A glutamine sits among the leucines, valine and methionine of a mostly helical surface on the target, the chemotaxis protein CheX from Brevundimonas. Against this surface lies a minibinder of 69 residues. All structures here are predicted, and every verdict on binding is computed from them rather than measured.

Target sequence: MSVELRLGSVLDIHAAEPLRVQLLALRGQSVVVDGSGVERLGGLCLQVLMSAQKTWASDGHSLVIEGVSRDFADQWNAFGAAGLAHPQGEAA

Starting binder: SEDEPIGLEELAEEIKLAKKLEEKLKNLPPEEREKIRREKIKPFLEKGNHTKKDEKEFKKLIKEILKEQ

Predicted complex (target, then binder):
């Protein structure tokens, strides 16, 4: 009962509400978020993902973000969120 | 409590307001836009994972900026 959500390449302020809606539509299921295509991550989309982790944890379901670059993971960890699973590493 | 991290449903209004703010900032001269972002917005966004208290304060800040513009 796990579904995948693939993130777009530009997660700016305009992507935040669509991303929030997509995640809410998957609520009640365990989710694997594929971050391998992300090239830009804005602070608002970062907050959406952190809030999703909070919501899924409260629901008792897992939300795991995978495939992120090292820069993405560093940004996430620096912003005080719970640590991400180790990313797949950056493409050279 | 207000120190609890904000959940996904609660984030809707903050996103809407932030988007309106960005649209307003795009209409300003670059120097003014950068000043508002640096002095008012960036410290809040760099705080990290927002609590309910943080969201309340951020929404209030955005509304004040929108009124002034």
């Amino acid at each position: 009962m796990s579904v995948e959500l693939r993130l777009g390449s530009v997660l700016d302020i305009h992507a935040a509400e669509p991303l929030r809606v997509q995640l809410l539509a998957l609520r009640g299921q365990s989710v694997v978020v594929d971050g391998s295509g992300v090239e830009r991550l804005g602070g608002l989309c970062l907050q959406v993902l952190m809030s999703a982790q909070k919501t899924w944890a409260s629901d008792g379901h897992s939300l795991v973000i995978e495939g992120v670059s090292r820069d993405f993971a560093d940004q996430w960890n620096a912003f005080g969120a719970a640590g991400l699973a180790h990313p797949q590493g950056e493409a050279a | 409590s207000e120190d609890e991290p904000i959940g996904l449903e609660e984030l809707a209004e903050e996103i809407k307001l932030a988007k309106k703010l960005e649209e307003k900032l795009k209409n300003l001269p670059p120097e003014e836009r950068e000043k508002i972002r640096r002095e008012k917005i960036k410290p809040f966004l760099e705080k990290g994972n927002h609590t309910k208290k943080d969201e309340k304060e951020f929404k209030k800040l955005i509304k004040e900026i929108l009124k002034e513009q």

The glutamine is target Gln47, and binder loop residues Asn49 and His50 both hydrogen-bond to it. The binder's first helix lays Leu8, Leu11 and Ile15 across two target helices, flanked by Glu9, which pairs with target Arg27, and Glu22, which rests on target Ile13. Every replacement below is in the binder.

Trial 1 makes Pro5→Gln in the N-terminal loop, where proline grazes target Lys54. Predicted binding holds. Glutamine lies more fully against Lys54, while binder Asn49 loses a backbone hydrogen bond with target Phe79. The two changes may offset each other, and Pro5 stays.

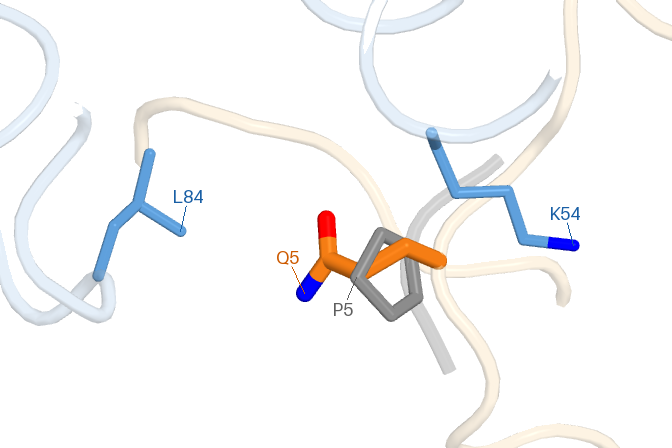
Pro5→Gln, with the old side chain gray, the new one orange, and target Lys54 and Leu84 blue. In every panel, a dashed line is a polar contact in that particular model; the text counts only contacts that most of the models share.

Trial 2 combines Leu11→Met in the first helix with Leu45→Phe in the second. Leu11 touches target Gln47 and Val48, and Leu45 only brushes target Phe79. This variant's computed binding is stronger than that of the starting design. Met11 keeps both contacts and adds target Ser51, Phe45 settles against target Gly43, Leu44 and Gln47, and binder Glu46 now meets Phe79. Broader hydrophobic coverage probably helps, though the credit cannot be divided here. Both replacements are carried forward.

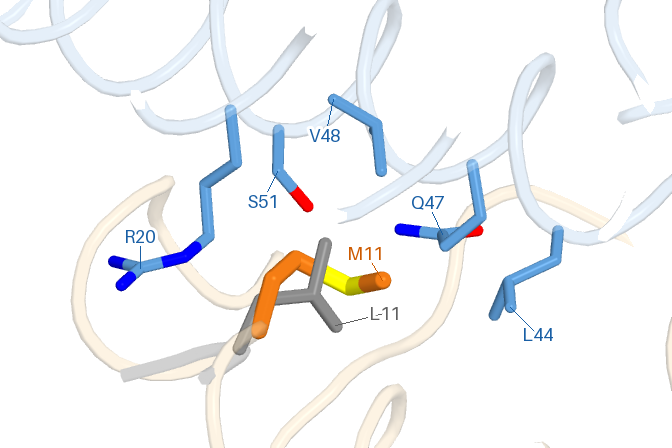
Leu11→Met beside target Gln47, Val48 and Ser51.

Trial 3 pairs Leu8→Tyr with Glu46→Tyr. Leu8 nestles among target Arg20, Leu23, Leu24, Val48 and Ala52, while Glu46, in the loop after the second helix, touches target Phe79. The binder's modelled hold loosens sharply. Tyr8 hydrogen-bonds to the target backbone and reaches Thr55 and Trp56 but leaves Val48, and Tyr46 stays on Phe79. Binder Glu4 loses a salt bridge to target Lys54, and Ile6 a hydrogen bond to target Ser51. A bulky, polar-tipped ring in the leucine's pocket may displace the N-terminal loop, but neither replacement is isolated. Both are dropped.

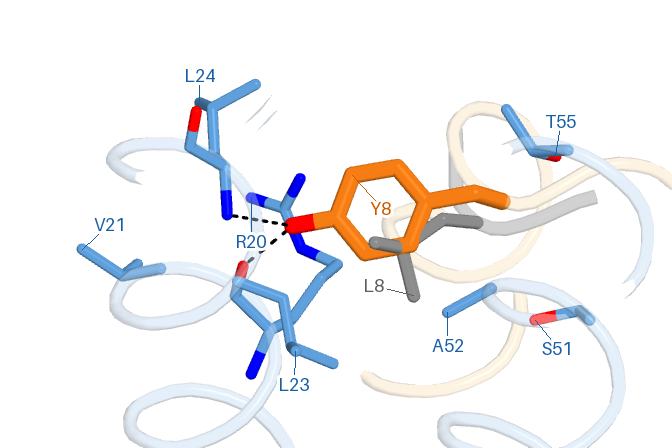
Leu8→Tyr among target Arg20, Leu23, Leu24, Ala52 and Thr55.

Trial 4 tries Leu8→Met in the same pocket with Lys19→Arg farther along the first helix, where lysine leans on target Ile13. Predicted binding weakens. Arg19 keeps that contact, while Met8 trades target Val48 for Ser51, Thr55 and Trp56, and binder Ile6 again loses its bond to Ser51. The longer, more flexible methionine may fit less snugly despite touching more residues, although arginine could share the blame. Neither is kept.

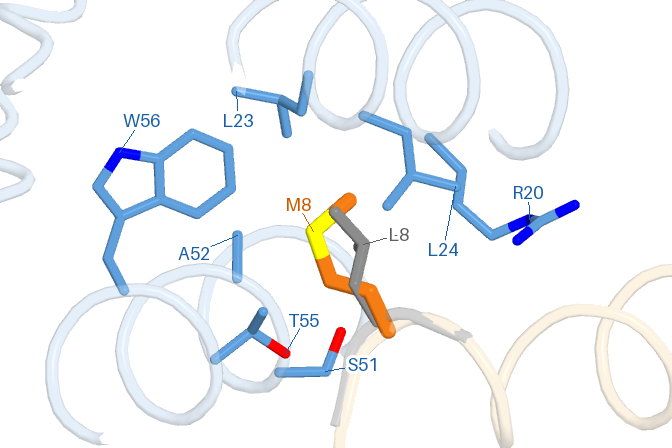
Leu8→Met with target Leu23, Leu24, Ser51, Thr55 and Trp56.

Trial 5 makes His50→Ala. This loop histidine lies against target Gln47 and hydrogen-bonds to it through both backbone and side chain. Computed binding worsens. Alanine hardly reaches Gln47, and binder Glu46 slips off target Phe79. The histidine's polar ring probably anchors the loop in a way a methyl group cannot, and it is retained.

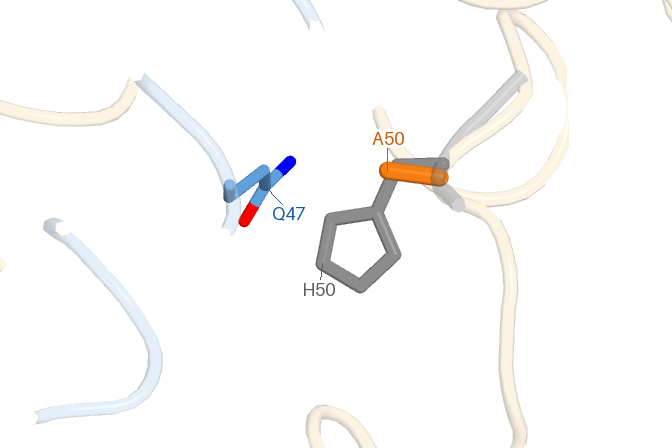
His50→Ala next to target Gln47.

Trial 6 combines Leu8→Met in the pocket with Ile15→Trp in the first helix, where isoleucine covers target Ala16, Glu17, Arg20, Leu44 and Val48. The variant is predicted to bind more weakly than the best design so far. Met8 again leaves Val48, and tryptophan finds no new partner. Binder Glu22, Phe45 and Glu46 lose their respective contacts with target Ile13, Gly43 and Phe79. The large indole may prop the binder away from the surface, though its effect is mixed with that of methionine. The pair is set aside.

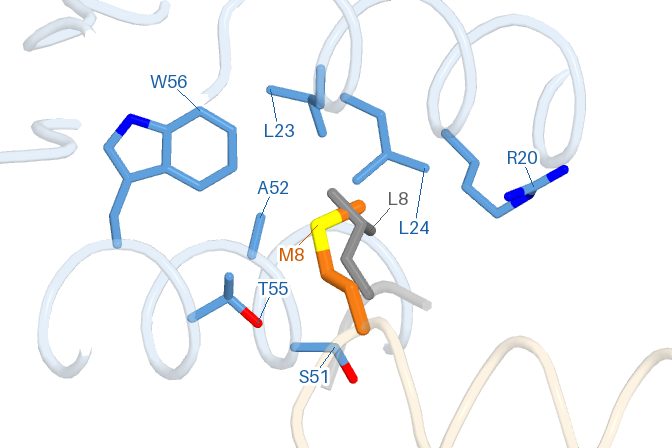
Leu8→Met amid target Arg20, Leu23, Leu24, Ala52 and Trp56.

Trial 7 joins Ala12→Thr in the first helix to the reversion Phe45→Leu. Ala12 skims target Arg20, and Phe45 covers target Gly43, Leu44 and Gln47. The predicted hold on the target loosens. Threonine makes only glancing contact with target Glu17 and Arg20, leucine abandons the ring's patch, and binder Glu46 leaves target Phe79. Either the lost packing or threonine's β-branching, which helices tend to disfavor, could be responsible. Neither replacement is adopted.

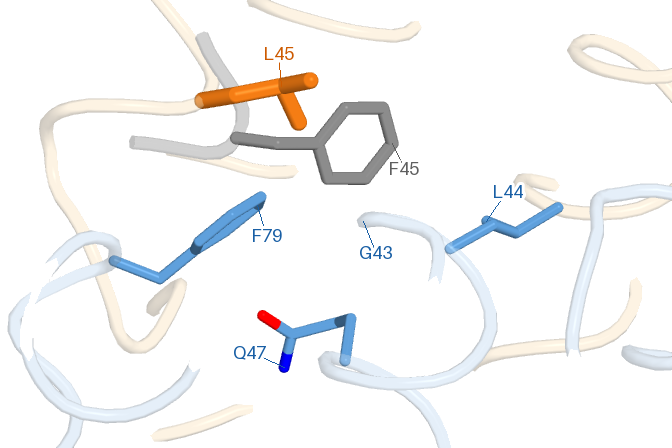
Phe45→Leu near target Gly43, Leu44, Gln47 and Phe79.

Trial 8 makes Glu9→Asp, shortening the side chain that forms a salt bridge with target Arg27. Modelled binding holds steady. Aspartate forms the same bridge, which suggests that the flexible arginine accommodates either length. Glu9 remains.

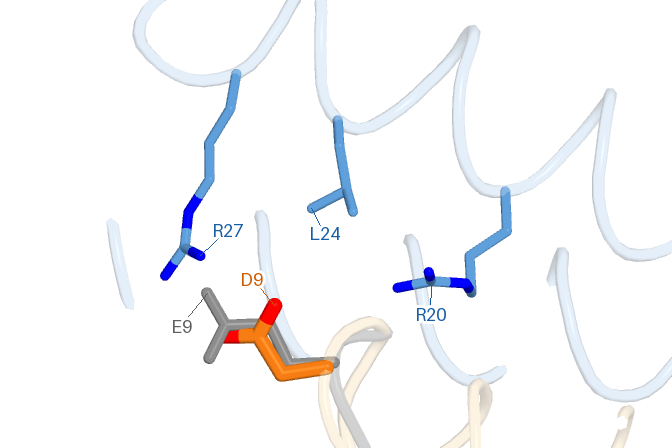
Glu9→Asp with target Arg20, Leu24 and Arg27.

Trial 9 makes Ile6→Leu in the N-terminal loop, where the isoleucine's backbone hydrogen-bonds to target Ser51. Predicted binding improves. Leucine loses that bond and only grazes Ser51 and Lys54, while binder Glu9 gains contact with target Leu24 and binder Leu8 leaves target Val48. These contacts do not explain the gain. Leu6 joins Met11 and Phe45 in the best design so far.

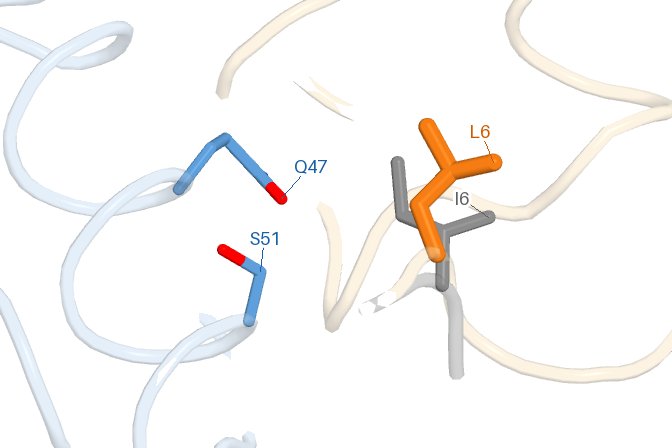
Ile6→Leu near target Gln47 and Ser51.

Trial 10 makes Pro5→Met. By now the proline rests on target Lys54 and hydrogen-bonds to it through the backbone. The methionine variant's computed binding is weaker than that of the best design so far. Met5 touches target Met50 and Lys54 but lacks the hydrogen bond, and binder Gly48 loses one to target Gln47, although Leu6 gains one to target Ser51. Since glutamine was tolerated here earlier, this rearrangement seems a likelier cause than a strict need for proline. Pro5 is kept.

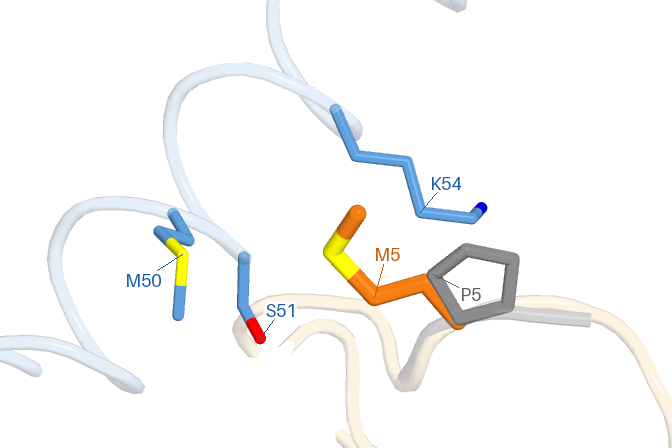
Pro5→Met beside target Met50, Ser51 and Lys54.

Trial 11 makes Ala18→Trp, where the first helix presents a methyl group to target Leu44. The binder's expected hold loosens greatly. Tryptophan still touches only Leu44, and contacts shift elsewhere, with binder Phe45 meeting target Phe79 and binder Gly48 losing its bond to target Gln47. The chains probably approach too closely here to admit an indole without moving. Ala18 stays.

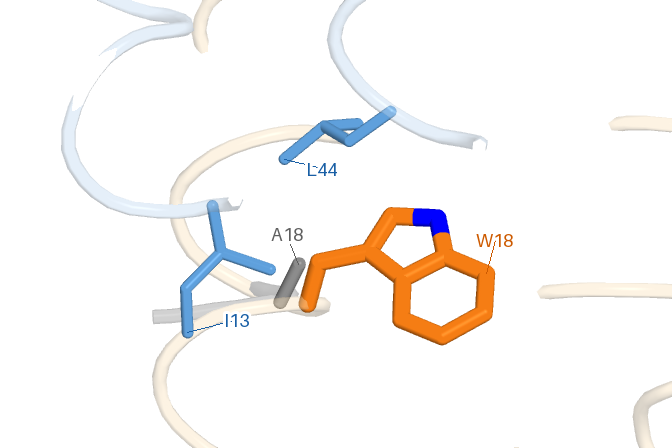
Ala18→Trp with target Ile13 and Leu44.

Trial 12 combines Leu8→Pro with Glu9→Arg. Leu8 touches target Arg20, Leu23, Leu24 and Ala52, while Glu9 rests on Leu24 and pairs with target Arg27. Predicted binding is essentially unchanged. Proline sits against target Leu24, Ser51, Ala52 and Thr55, arginine forms no salt bridge, and binder Ala12 moves onto Arg20. Proline is compact, nonpolar and often comfortable at the start of a helix, which may explain the tolerance. The salt bridge appears dispensable, at least in this pairing. Neither replacement is carried forward.

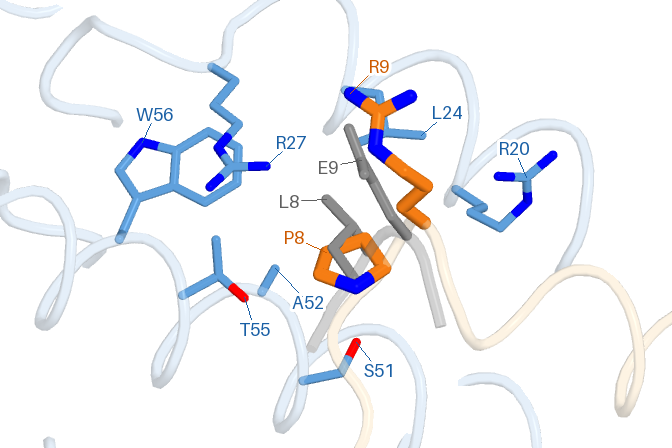
Leu8→Pro and Glu9→Arg with target Arg20, Leu24, Arg27, Ala52 and Thr55.

Trial 13 pairs Leu8→Met in the pocket with Ala12→Ser, where alanine just reaches target Arg20. Modelled binding worsens. Serine remains marginal to the interface, methionine adds target Val48, Ser51 and Thr55 to its packing partners, and binder Glu9 loses its salt bridge. Met8 has now accompanied a predicted loss with three different companions, which casts suspicion on it, though serine may also destabilize the helix. Both are discarded.

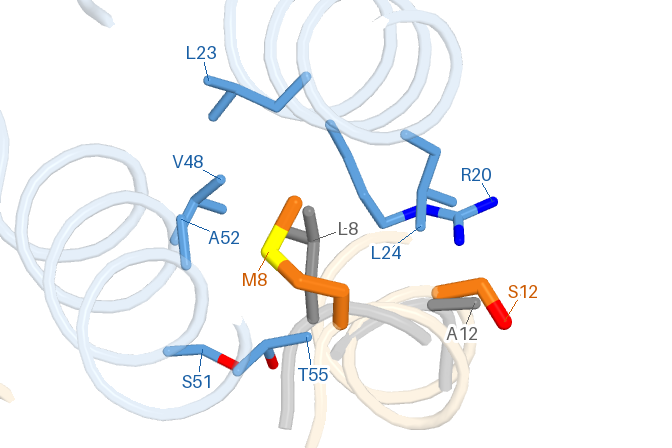
Leu8→Met among target Arg20, Leu23, Leu24, Val48, Ser51 and Thr55.

Trial 14 makes Leu8→Phe and His50→Phe, changing both the residue in the pocket by target Leu23 and Leu24 and the ring that hydrogen-bonds to target Gln47. Predicted binding is far weaker than that of the best design so far. The binder cannot be placed reliably, so there are no new contacts to read. Crowding the pocket while removing a polar anchor would fit the earlier trials, but remains conjecture. Leu8 and His50 stay.

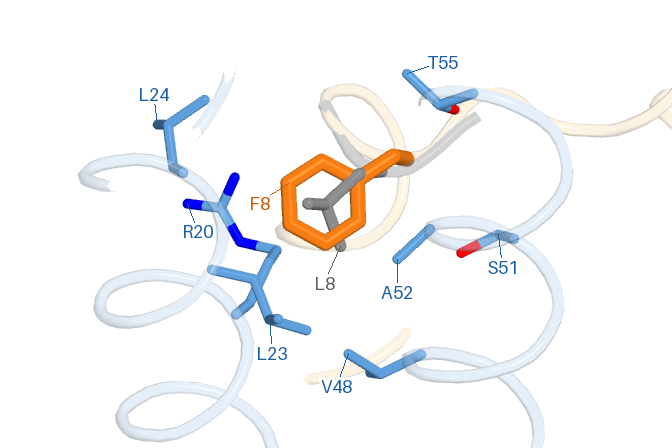
Leu8→Phe with target Arg20, Leu23, Leu24, Val48 and Ala52.

Trial 15 makes Phe45→Leu alone, removing the ring that lies on target Gly43, Leu44 and Gln47. The computed hold is about the same. This time leucine keeps Gly43 and bonds to Gln47 through its backbone, so an aromatic ring seems optional. That points toward Met11 for the gain in trial 2 and Thr12 for the loss in trial 7, though only tentatively, because the design has since acquired Leu6. Phe45 remains.

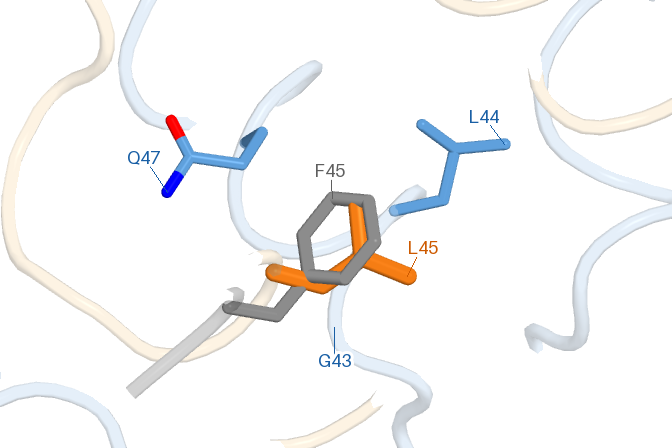
Phe45→Leu against target Gly43, Leu44 and Gln47.

Trial 16 makes Asn49→Trp at a loop position resting on target Met50. Predicted binding holds steady. Tryptophan also touches only Met50, so its extra bulk probably finds room but little useful surface to bury. Asn49 is kept.

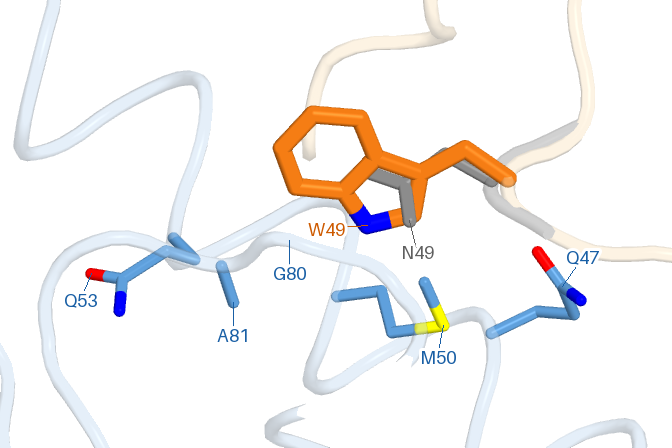
Asn49→Trp near target Gln47, Met50 and Gln53.

Trial 17 makes Glu46→Trp in the same loop, where glutamate touches only target Phe79. Computed binding improves. The indole spreads over target Leu41, Gly42, Gly43, Leu46, Gln75 and Phe79 and hydrogen-bonds to Gln75, while binder Leu8 gains a backbone bond with target Ser51. This largely nonpolar patch, left open by glycines, likely suits a broad ring with a hydrogen-bond donor better than a carboxylate. Tyrosine reached only Phe79 in trial 3, though alongside a change at position 8. Trp46 is carried forward.

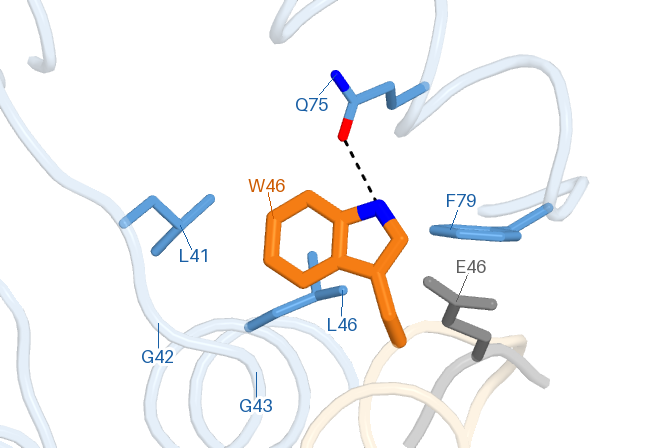
Glu46→Trp with target Leu41, Gly42, Gly43, Leu46, Gln75 and Phe79.

Trial 18 makes Gly48→Pro, where the loop backbone hydrogen-bonds to target Gln47. This variant is expected to bind more weakly than the best design so far. Proline touches target Phe79 but gives up the hydrogen bond, and binder Leu8 loses its bond with target Ser51. With a constrained backbone and no amide hydrogen, proline probably cannot reproduce glycine's fit around Gln47. Gly48 stays.

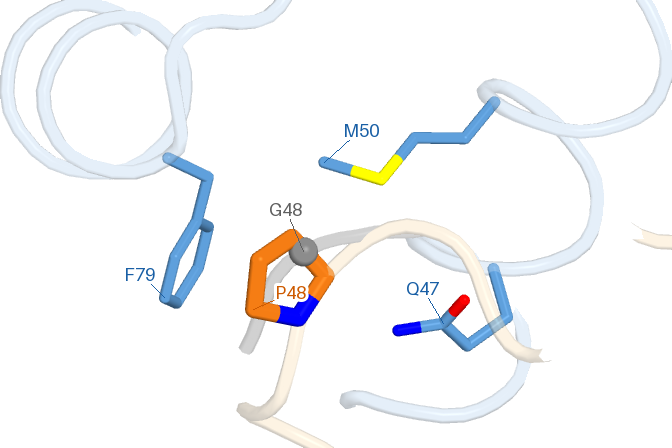
Gly48→Pro beside target Gln47, Met50 and Phe79.

Trial 19 combines Glu9→Asp with Gly48→Pro, altering the partners of target Arg27 and Gln47. The modelled hold loosens. Aspartate preserves the salt bridge, while proline meets target Met50 and Phe79 and again forfeits the bond to Gln47. Given the single replacements in trials 8 and 18, proline is the likely cause. Neither is kept.

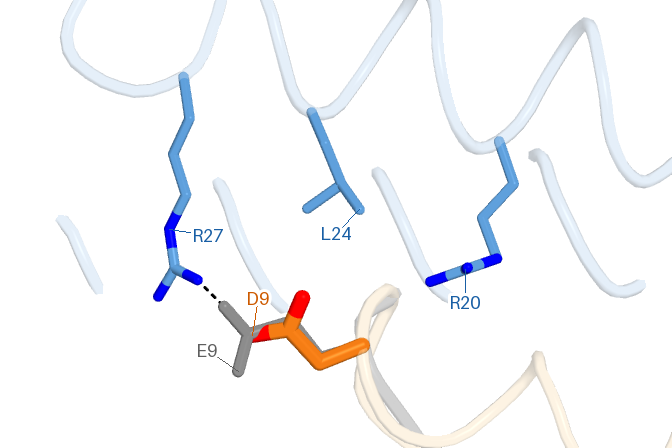
Glu9→Asp alongside target Arg20, Leu24 and Arg27.

The best design overall comes from trial 17 and carries Ile6→Leu, Leu11→Met, Leu45→Phe and Glu46→Trp. It is predicted to bind far better than the starting design, and its interface is modelled with confidence.

Final binder: SEDEPLGLEEMAEEIKLAKKLEEKLKNLPPEEREKIRREKIKPFFWKGNHTKKDEKEFKKLIKEILKEQ

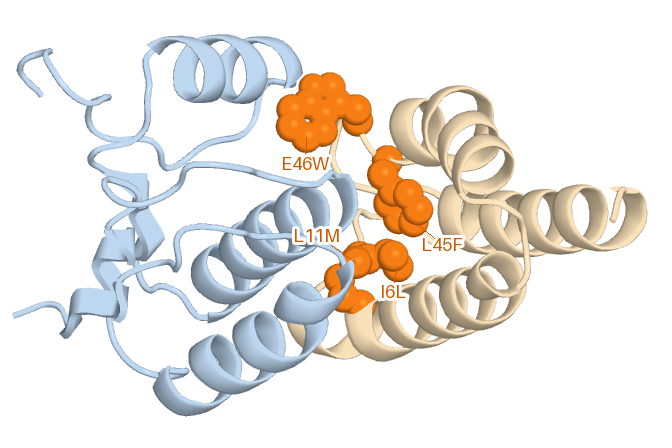
The final complex, with the target pale blue, the binder pale orange and the side chains that differ from the start as orange spheres.

Against CheX, the predictions favor a binder helix with modestly sized nonpolar side chains: Leu8 in the pocket by target Leu23, Leu24 and Ala52, Met11 on target Gln47 and Ser51, Ile15 over target Ala16 and Leu44, and a small Ala18. They also favor a loop that surrounds target Gln47 with backbone hydrogen bonds, keeps Gly48 and His50, and lays Trp46 on the patch between target Leu41 and Phe79. Leucine is preferred to isoleucine at binder position 6 for reasons the contacts leave unclear, while positions 9, 45 and 49 allow some variety.

The predictions disfavor tryptophan at binder position 18, proline at 48, alanine at 50 and methionine at 5. On the less certain evidence of paired replacements, they also disfavor long or aromatic side chains at 8, hydroxyl groups at 12 and tryptophan at 15. Added bulk is favored where it covers fresh target surface and leaves the hydrogen bonds around target Gln47 largely in place.